Side-chain changes in a minibinder against an Idiomarina DUF2442 domain-containing protein

Target sequence: MNTLEIDRHPVAVNVSVTEAALEVELADGRKISAPIVWFPRLEAATEEERNDWQLLGNGQGIHWPRLDEDISVLGLLST

Starting binder, 67 residues: SRAEKEARIDRLFELIYAIEEELRRRVRAELAAAGVTDPEVIAAALAQVYGKSRPLFRLVYEIQQQQ

Modelled complex:
Amino acid sequence: MNTLEIDRHPVAVNVSVTEAALEVELADGRKISAPIVWFPRLEAATEEERNDWQLLGNGQGIHWPRLDEDISVLGLLST
Amino acid sequence: SRAEKEARIDRLFELIYAIEEELRRRVRAELAAAGVTDPEVIAAALAQVYGKSRPLFRLVYEIQQQQ
Repeated sequence: MNTLEIDRHPVAVNVSVTEAALEVELADGRKISAPIVWFPRLEAATEEERNDWQLLGNGQGIHWPRLDEDISVLGLLST
Repeated sequence: SRAEKEARIDRLFELIYAIEEELRRRVRAELAAAGVTDPEVIAAALAQVYGKSRPLFRLVYEIQQQQ
């Protein structure tokens, strides 16, 4: 197994929340879609709260300050 | 310095990733032992892992806000 230190970790460059899914664009061109039901705080949130996200660690994590929700980008690829 | 902050944040994300992967491994093992095979049920259980690293994310956030 290659270690994470050898390859660049995938990082997010954009995030979108729809009624059905959390959608994440990665710097390497991949797109991830995960069902919103996996994230009850996002599912219950208003559109404004869903859009109020910021990146942590140059895109290694996604933080929603008004929801106190955090998602690891590599974790999305591993679920 | 900024380089030192970035290195600390990177090390914290390595810890976050390692903890989440170990938790997913243990959840998969418990589900298998219980005979759970439905992929939707498995995915929902694995999604619960995201909340378990929240204190480490808090630390990343605080480091990132310094300066």

The site on the DUF2442 protein spans strands and helices, and the binder meets it with two helices of its own. From binder helix 1, F13 lies against target L56, G57, Q60 and G61, while Y17 and E20 reach target S72. Binder helix 2 runs from target W38, past the nonpolar F39, I71 and L76 and the acidic D68 to D70, to target H63 and L56. All structures and binding effects described here are computed predictions rather than measurements. Each mutant is made from, and compared with, the current lead, meaning the best design so far, initially the starting binder.

R24E, placed in the current lead, shifts predicted binding very unfavorably. Binder R24, on helix 1, grazes target G75, S78 and T79, whereas glutamate brushes only S78. Elsewhere, binder Q48 gains a hydrogen bond to the target W38 backbone and binder Y61 meets target L56, but binder Y50 loses target I71 and binder R58 loses its salt bridge to target D68. The cost may come from these wider shifts, or from adding negative charge against an acidic site. R24 stays.

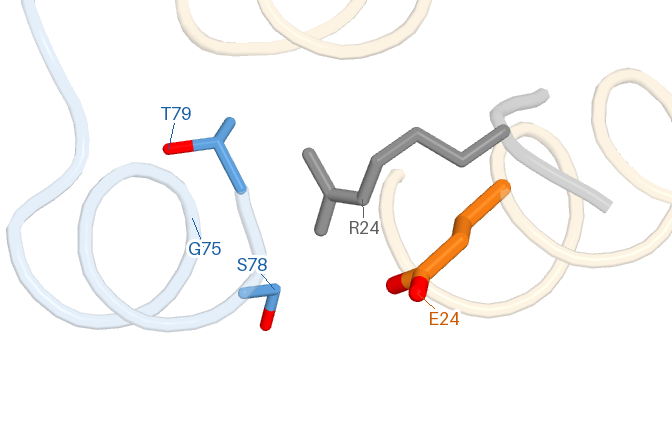
Binder change R24E beside target G75, S78 and T79, with the old side chain in gray, the new one in orange and target residues in blue. Only one of the repeated predictions is pictured each time, with dashes for its possible hydrogen bonds; the discussion ignores those that don't recur across predictions.

For Y50E, predicted affinity is sharply down. Binder Y50, on helix 2, nestles among target F39, I71, G75 and L76, and hydrogen-bonds to target T79 and the G75 and L76 backbone. The mutant has no reliably modelled bound arrangement. Glutamate probably fits poorly because it removes the ring and brings a charge into nonpolar surroundings, and it is dropped.

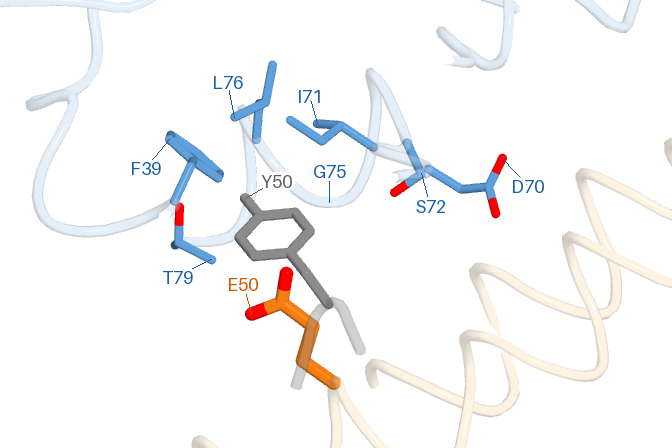
Binder change Y50E with target F39, I71, G75, L76 and T79.

The predicted consequence of F13W for complex formation is a large loss. Binder F13 rests on target L56, G57, Q60 and G61, but with tryptophan the binder cannot be placed with confidence. Glycines let a flat ring approach the backbone closely, and such a fit may not accommodate the larger indole. Phenylalanine is retained.

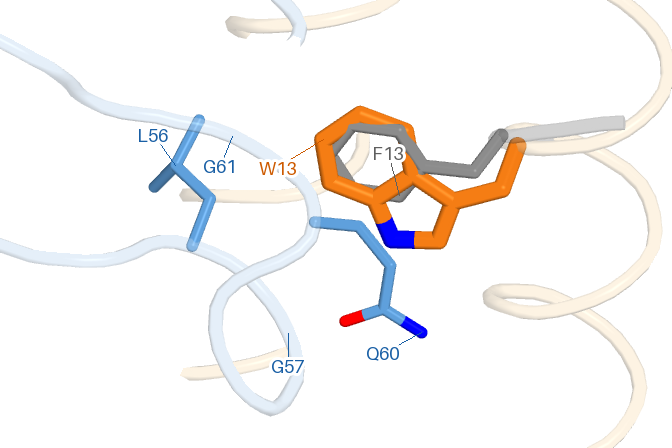
Binder change F13W with target L56, G57, Q60 and G61.

The F13S/R54L mutant is expected to bind far less avidly than the current lead, and is set aside. Serine removes the ring covering the target's glycine-rich patch. Binder R54, on helix 2, forms a salt bridge with target E69 and a hydrogen bond to the target D68 backbone, despite the like charge of target R41 nearby; a leucine side chain can do neither. No dependable complex emerges, and either change could be responsible.

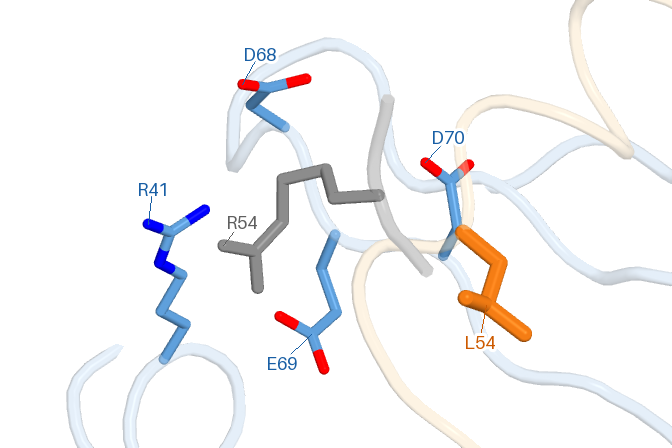
Binder change R54L with target R41, D68, E69 and D70.

E6H and F57K together move predicted binding steeply downward, leaving the binder's position uncertain. Binder E6, on helix 1, only skims target N58, whereas binder F57, on helix 2, lies across target D70, I71 and S72. Losing that aromatic surface seems the likelier cause, even though lysine might pair with an aspartate, but the effects are not separated. Neither change is kept.

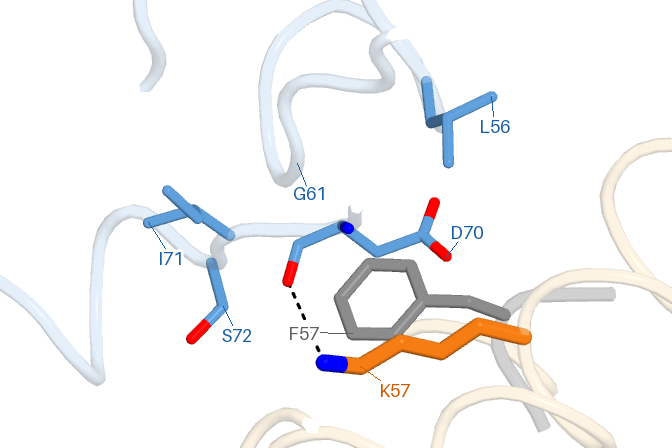
Binder change F57K with target D70, I71 and S72.

With A47F and Q64R, both on helix 2, computed affinity is far down and the current lead stands. The small binder A47 sits against target W38, while binder Q64 touches target L56 and hydrogen-bonds to the target backbone at L55 and G57. Phenylalanine could crowd the tryptophan, and arginine could spoil the amide's bonding geometry, but there is no trustworthy model of the complex to distinguish these possibilities.

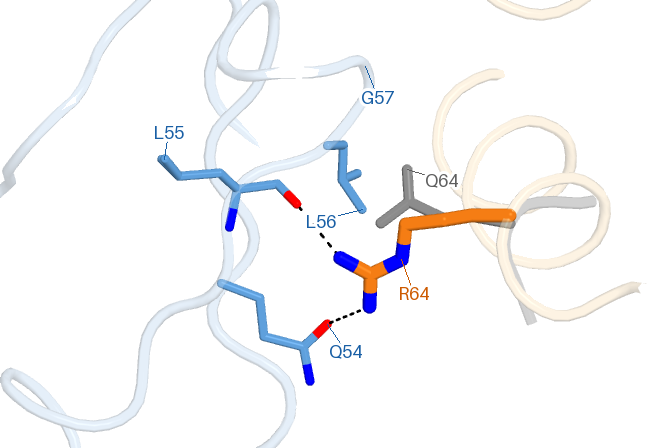
Binder change Q64R with target Q54, L55, L56 and G57.

V60Y brings a large loss in predicted complex formation and is discarded. Binder V60, on helix 2, contacts target L56, which binder F13 and Q64 also touch. The mutant yields no convincing bound structure, perhaps because this shared space fits a compact valine but not a long aromatic side chain.

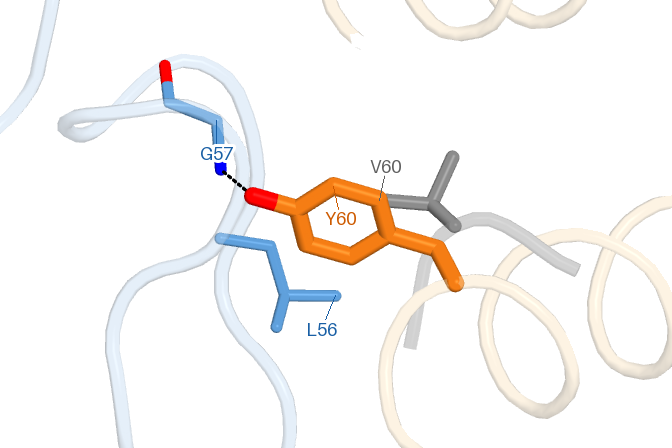
Binder change V60Y with target L56 and G57.

The D10N/E30I mutant is predicted to bind more avidly than the current lead. On helix 1, binder N10 keeps the hydrogen bond that aspartate makes to target Q60, and position 30 has no persistent target contact as either residue. Binder Y61 also gains contact with target L56. Each change removes a negative charge, which may suit an acidic target, although the direct contacts do not explain the gain and neither change can be credited alone. Both are carried forward in the new lead.

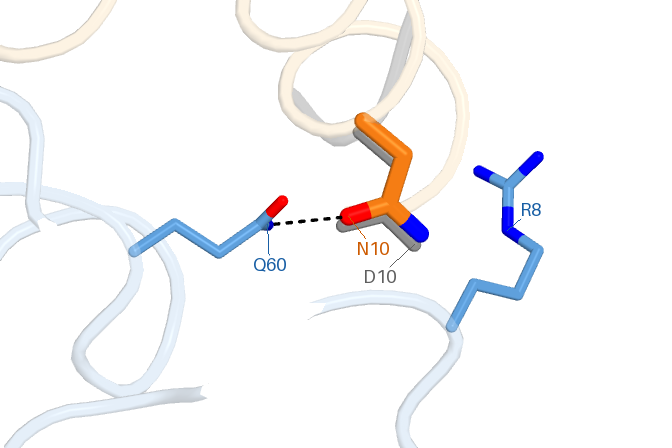
Binder change D10N with target R8 and Q60.

Y17M and Y61S, introduced into this lead, shift modelled binding very unfavorably. Binder Y17 contacts target H9, S72 and L74 and hydrogen-bonds to the target Q60 backbone, while binder Y61, on helix 2, covers target Q54, L56 and H63. The mutant cannot be positioned reliably. Stripping an aromatic ring from each helix plausibly removes too much contact surface, and both tyrosines remain in the current lead.

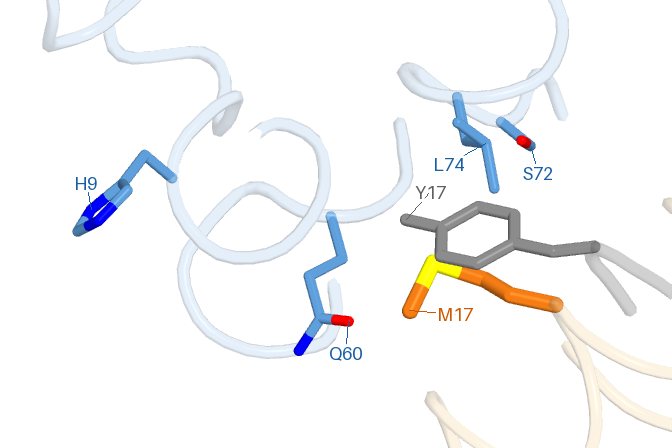
Binder change Y17M with target H9, Q60, S72 and L74.

For Y50P, predicted affinity is down. Proline still touches target I71 and G75, but gives up target F39 and L76 and the hydrogen bonds to target G75 and T79. New contacts from binder R24, A44 and L46 to target S78, W38 and T79, respectively, apparently do not compensate. Proline may also strain helix 2, although its nonpolar ring could explain why the penalty is milder than with glutamate. Y50 is kept.

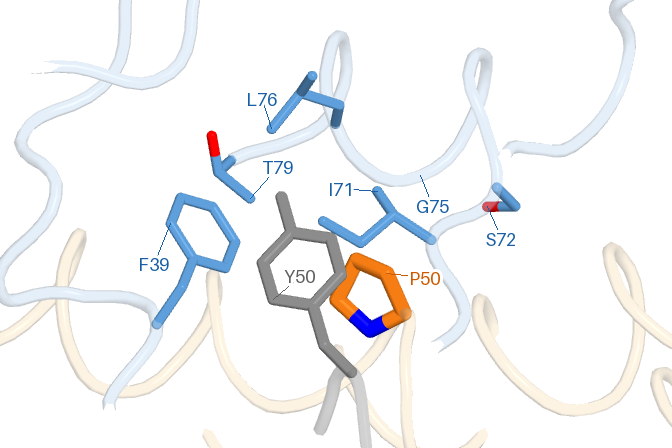
Binder change Y50P with target F39, I71, G75, L76 and T79.

A47T with F57M makes essentially no difference to predicted complex formation. Binder T47 stays against target W38 and adds a hydrogen bond to its backbone, and binder M57 covers target D70, I71 and S72 as phenylalanine does. Binder R24 gains contact with target S78, while binder Y50 loses target L76. Methionine thus appears a workable nonpolar substitute, though a gain at one position could mask a loss at the other. The current lead is unchanged.

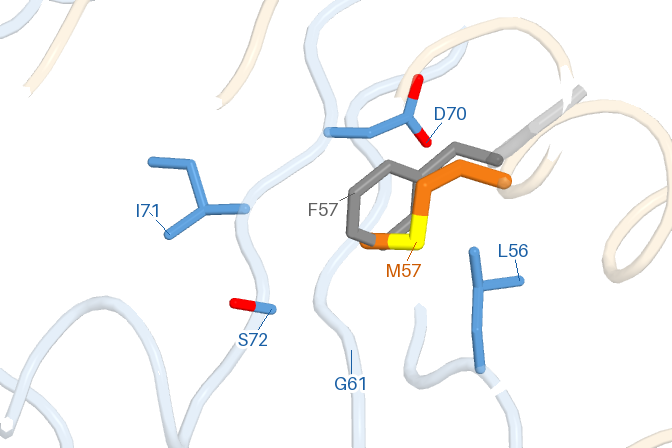
Binder change F57M with target D70, I71 and S72.

The F13Y/A47V mutant is expected to bind much more weakly than the current lead, and is not adopted. No credible complex is obtained. Tyrosine adds a hydroxyl to the ring lying close against target G57 and G61, and valine adds bulk beside target W38. Since the similarly sized threonine is tolerated at binder position 47 in the preceding mutant, the hydroxyl is the stronger suspect, though it is not tested alone.

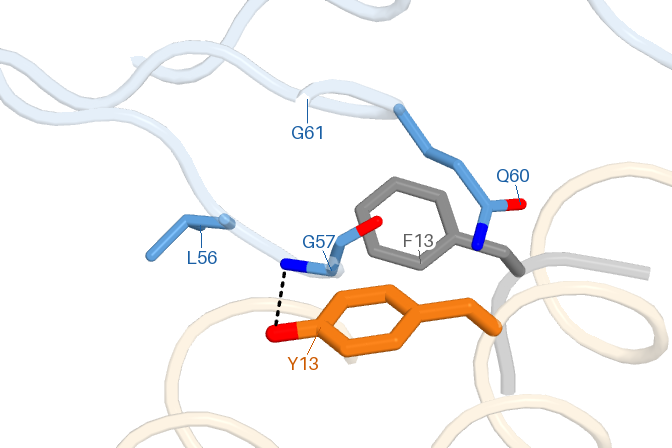
Binder change F13Y with target L56, G57, Q60 and G61.

Y17N, placed in the current lead, shifts predicted binding favorably. Asparagine gives up the tyrosine's contact with target H9 and its bond to the target Q60 backbone, but stays against target L74 and hydrogen-bonds to target S72. Binder E20 loses its own bond to that serine, and binder R24 settles against target S78. A short amide may match the serine hydroxyl better than a bulky ring does. Y17N joins D10N and E30I in the current lead.

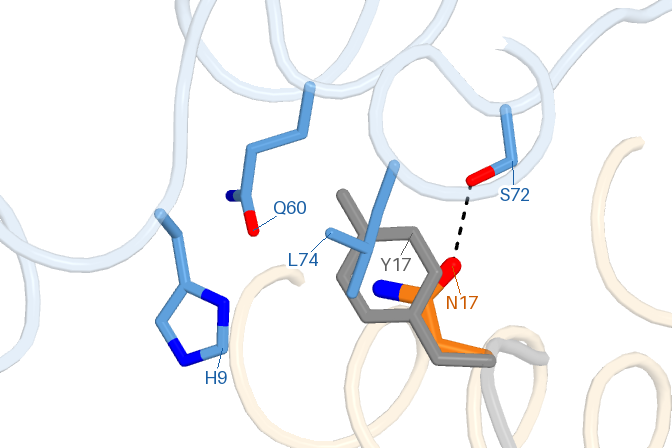
Binder change Y17N with target H9, Q60, S72 and L74.

With F13Q and Q65T, computed affinity falls steeply and the bound arrangement is unresolved. Binder F13 covers target L56, Q60 and G61 in this lead, whereas binder Q65, near the end of helix 2, scarcely reaches target Q54. Replacing the ring with a flexible polar side chain is the more plausible cause, in line with the other mutants at position 13, but Q65T may contribute. Both are dropped.

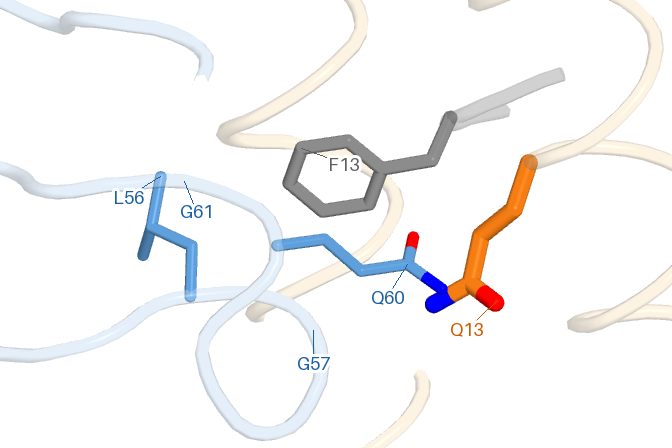
Binder change F13Q with target L56, G57, Q60 and G61.

The modelled consequence of R24M with Y61L is a large loss of binding, so neither is taken forward. Binder R24 leans on target S78, and binder Y61 on target L56 and H63; the mutant gives no well-defined complex. Methionine removes a positive charge, and leucine cannot offer histidine a flat aromatic face. Either could matter, as both positions also feature in earlier unfavorable mutants.

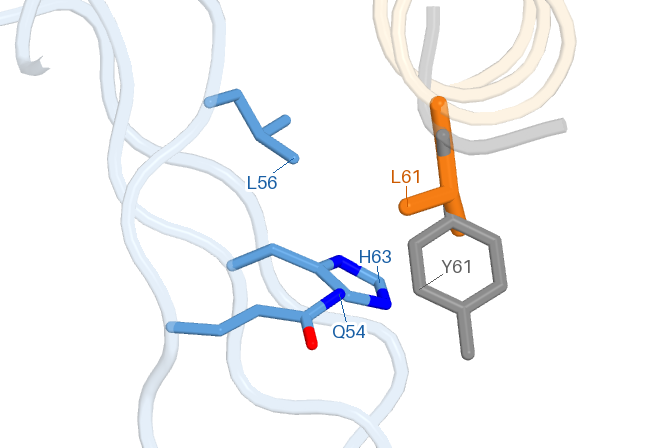
Binder change Y61L with target Q54, L56 and H63.

The N17L/Y61V mutant is predicted to bind far less avidly than the current lead, which is retained. Leucine cannot reproduce the hydrogen bond from binder N17 to target S72, and valine is probably too short to span target L56 and H63. The mutant's placement is too uncertain to show new contacts, and the loss cannot be divided between the changes.

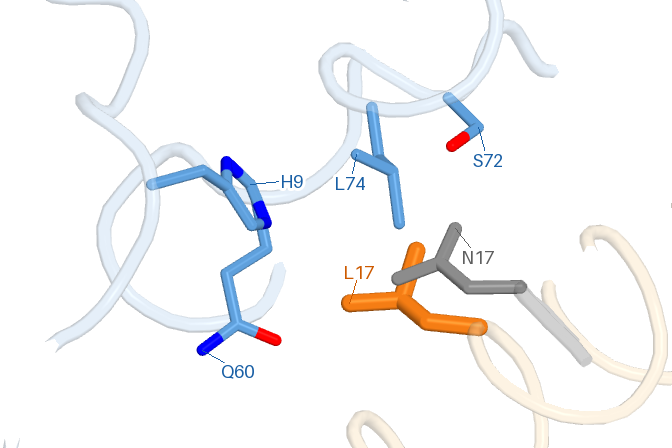
Binder change N17L with target H9, Q60, S72 and L74.

E20G and R28K, both on helix 1, shift predicted binding very unfavorably and are rejected. Binder E20 only brushes target S72, and binder R28 hydrogen-bonds to the target S78 backbone. Neither replacement holds a lasting target contact, and binder Y50 loses its bond to the target G75 backbone. Glycine may loosen the helix, while lysine lacks arginine's reach and hydrogen-bonding breadth, so both may contribute.

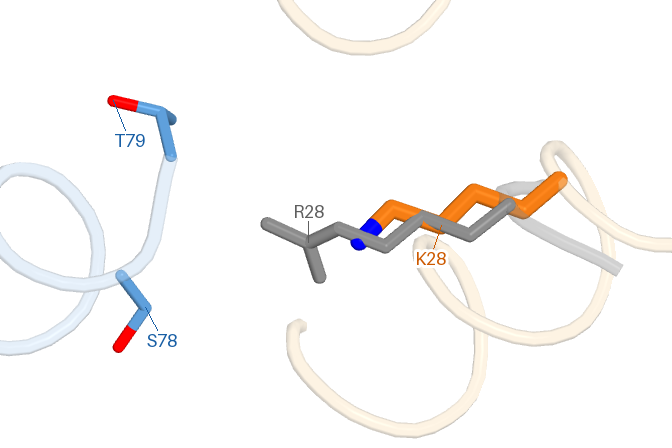
Binder change R28K with target S78 and T79.

The best design overall carries D10N, Y17N and E30I. It is predicted to bind better than the starting binder, and its interface is modelled with confidence.

Final binder sequence: SRAEKEARINRLFELINAIEEELRRRVRAILAAAGVTDPEVIAAALAQVYGKSRPLFRLVYEIQQQQ

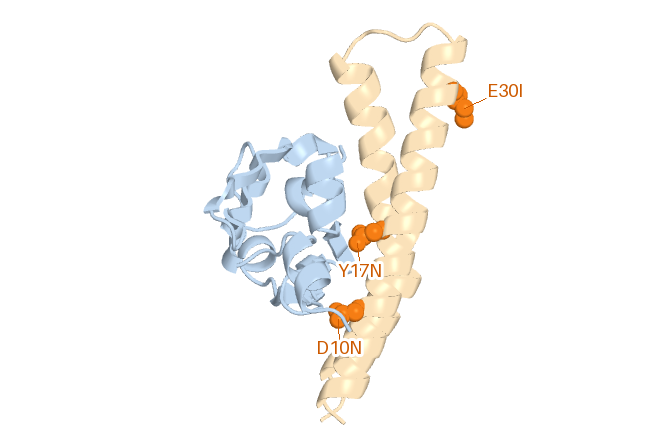
The whole final complex, with the target in pale blue, the binder in pale orange and the side chains changed by D10N, Y17N and E30I as orange spheres.

For this target, the predictions favor closely fitted nonpolar contacts flanked by hydrogen bonds. Single changes give the clearest support to binder F13 on the patch around target L56 and G61, binder Y50 among target F39, I71 and L76, and a compact binder V60 beside target L56. They also favor asparagine over tyrosine at binder position 17, facing target S72, and arginine over glutamate at binder position 24.

Paired changes suggest, less firmly, that the binder needs phenylalanine or methionine at 57, an aromatic ring at 61 and a small residue at 47. They are also consistent with keeping binder R54 against target D68 and E69, keeping binder R28 and Q64 for bonds to the target backbone, and using neutral residues at binder positions 10 and 30. The predictions disfavor extra bulk at 13 or 60, charge in place of the interface rings, and proline or glycine within the contacting helices.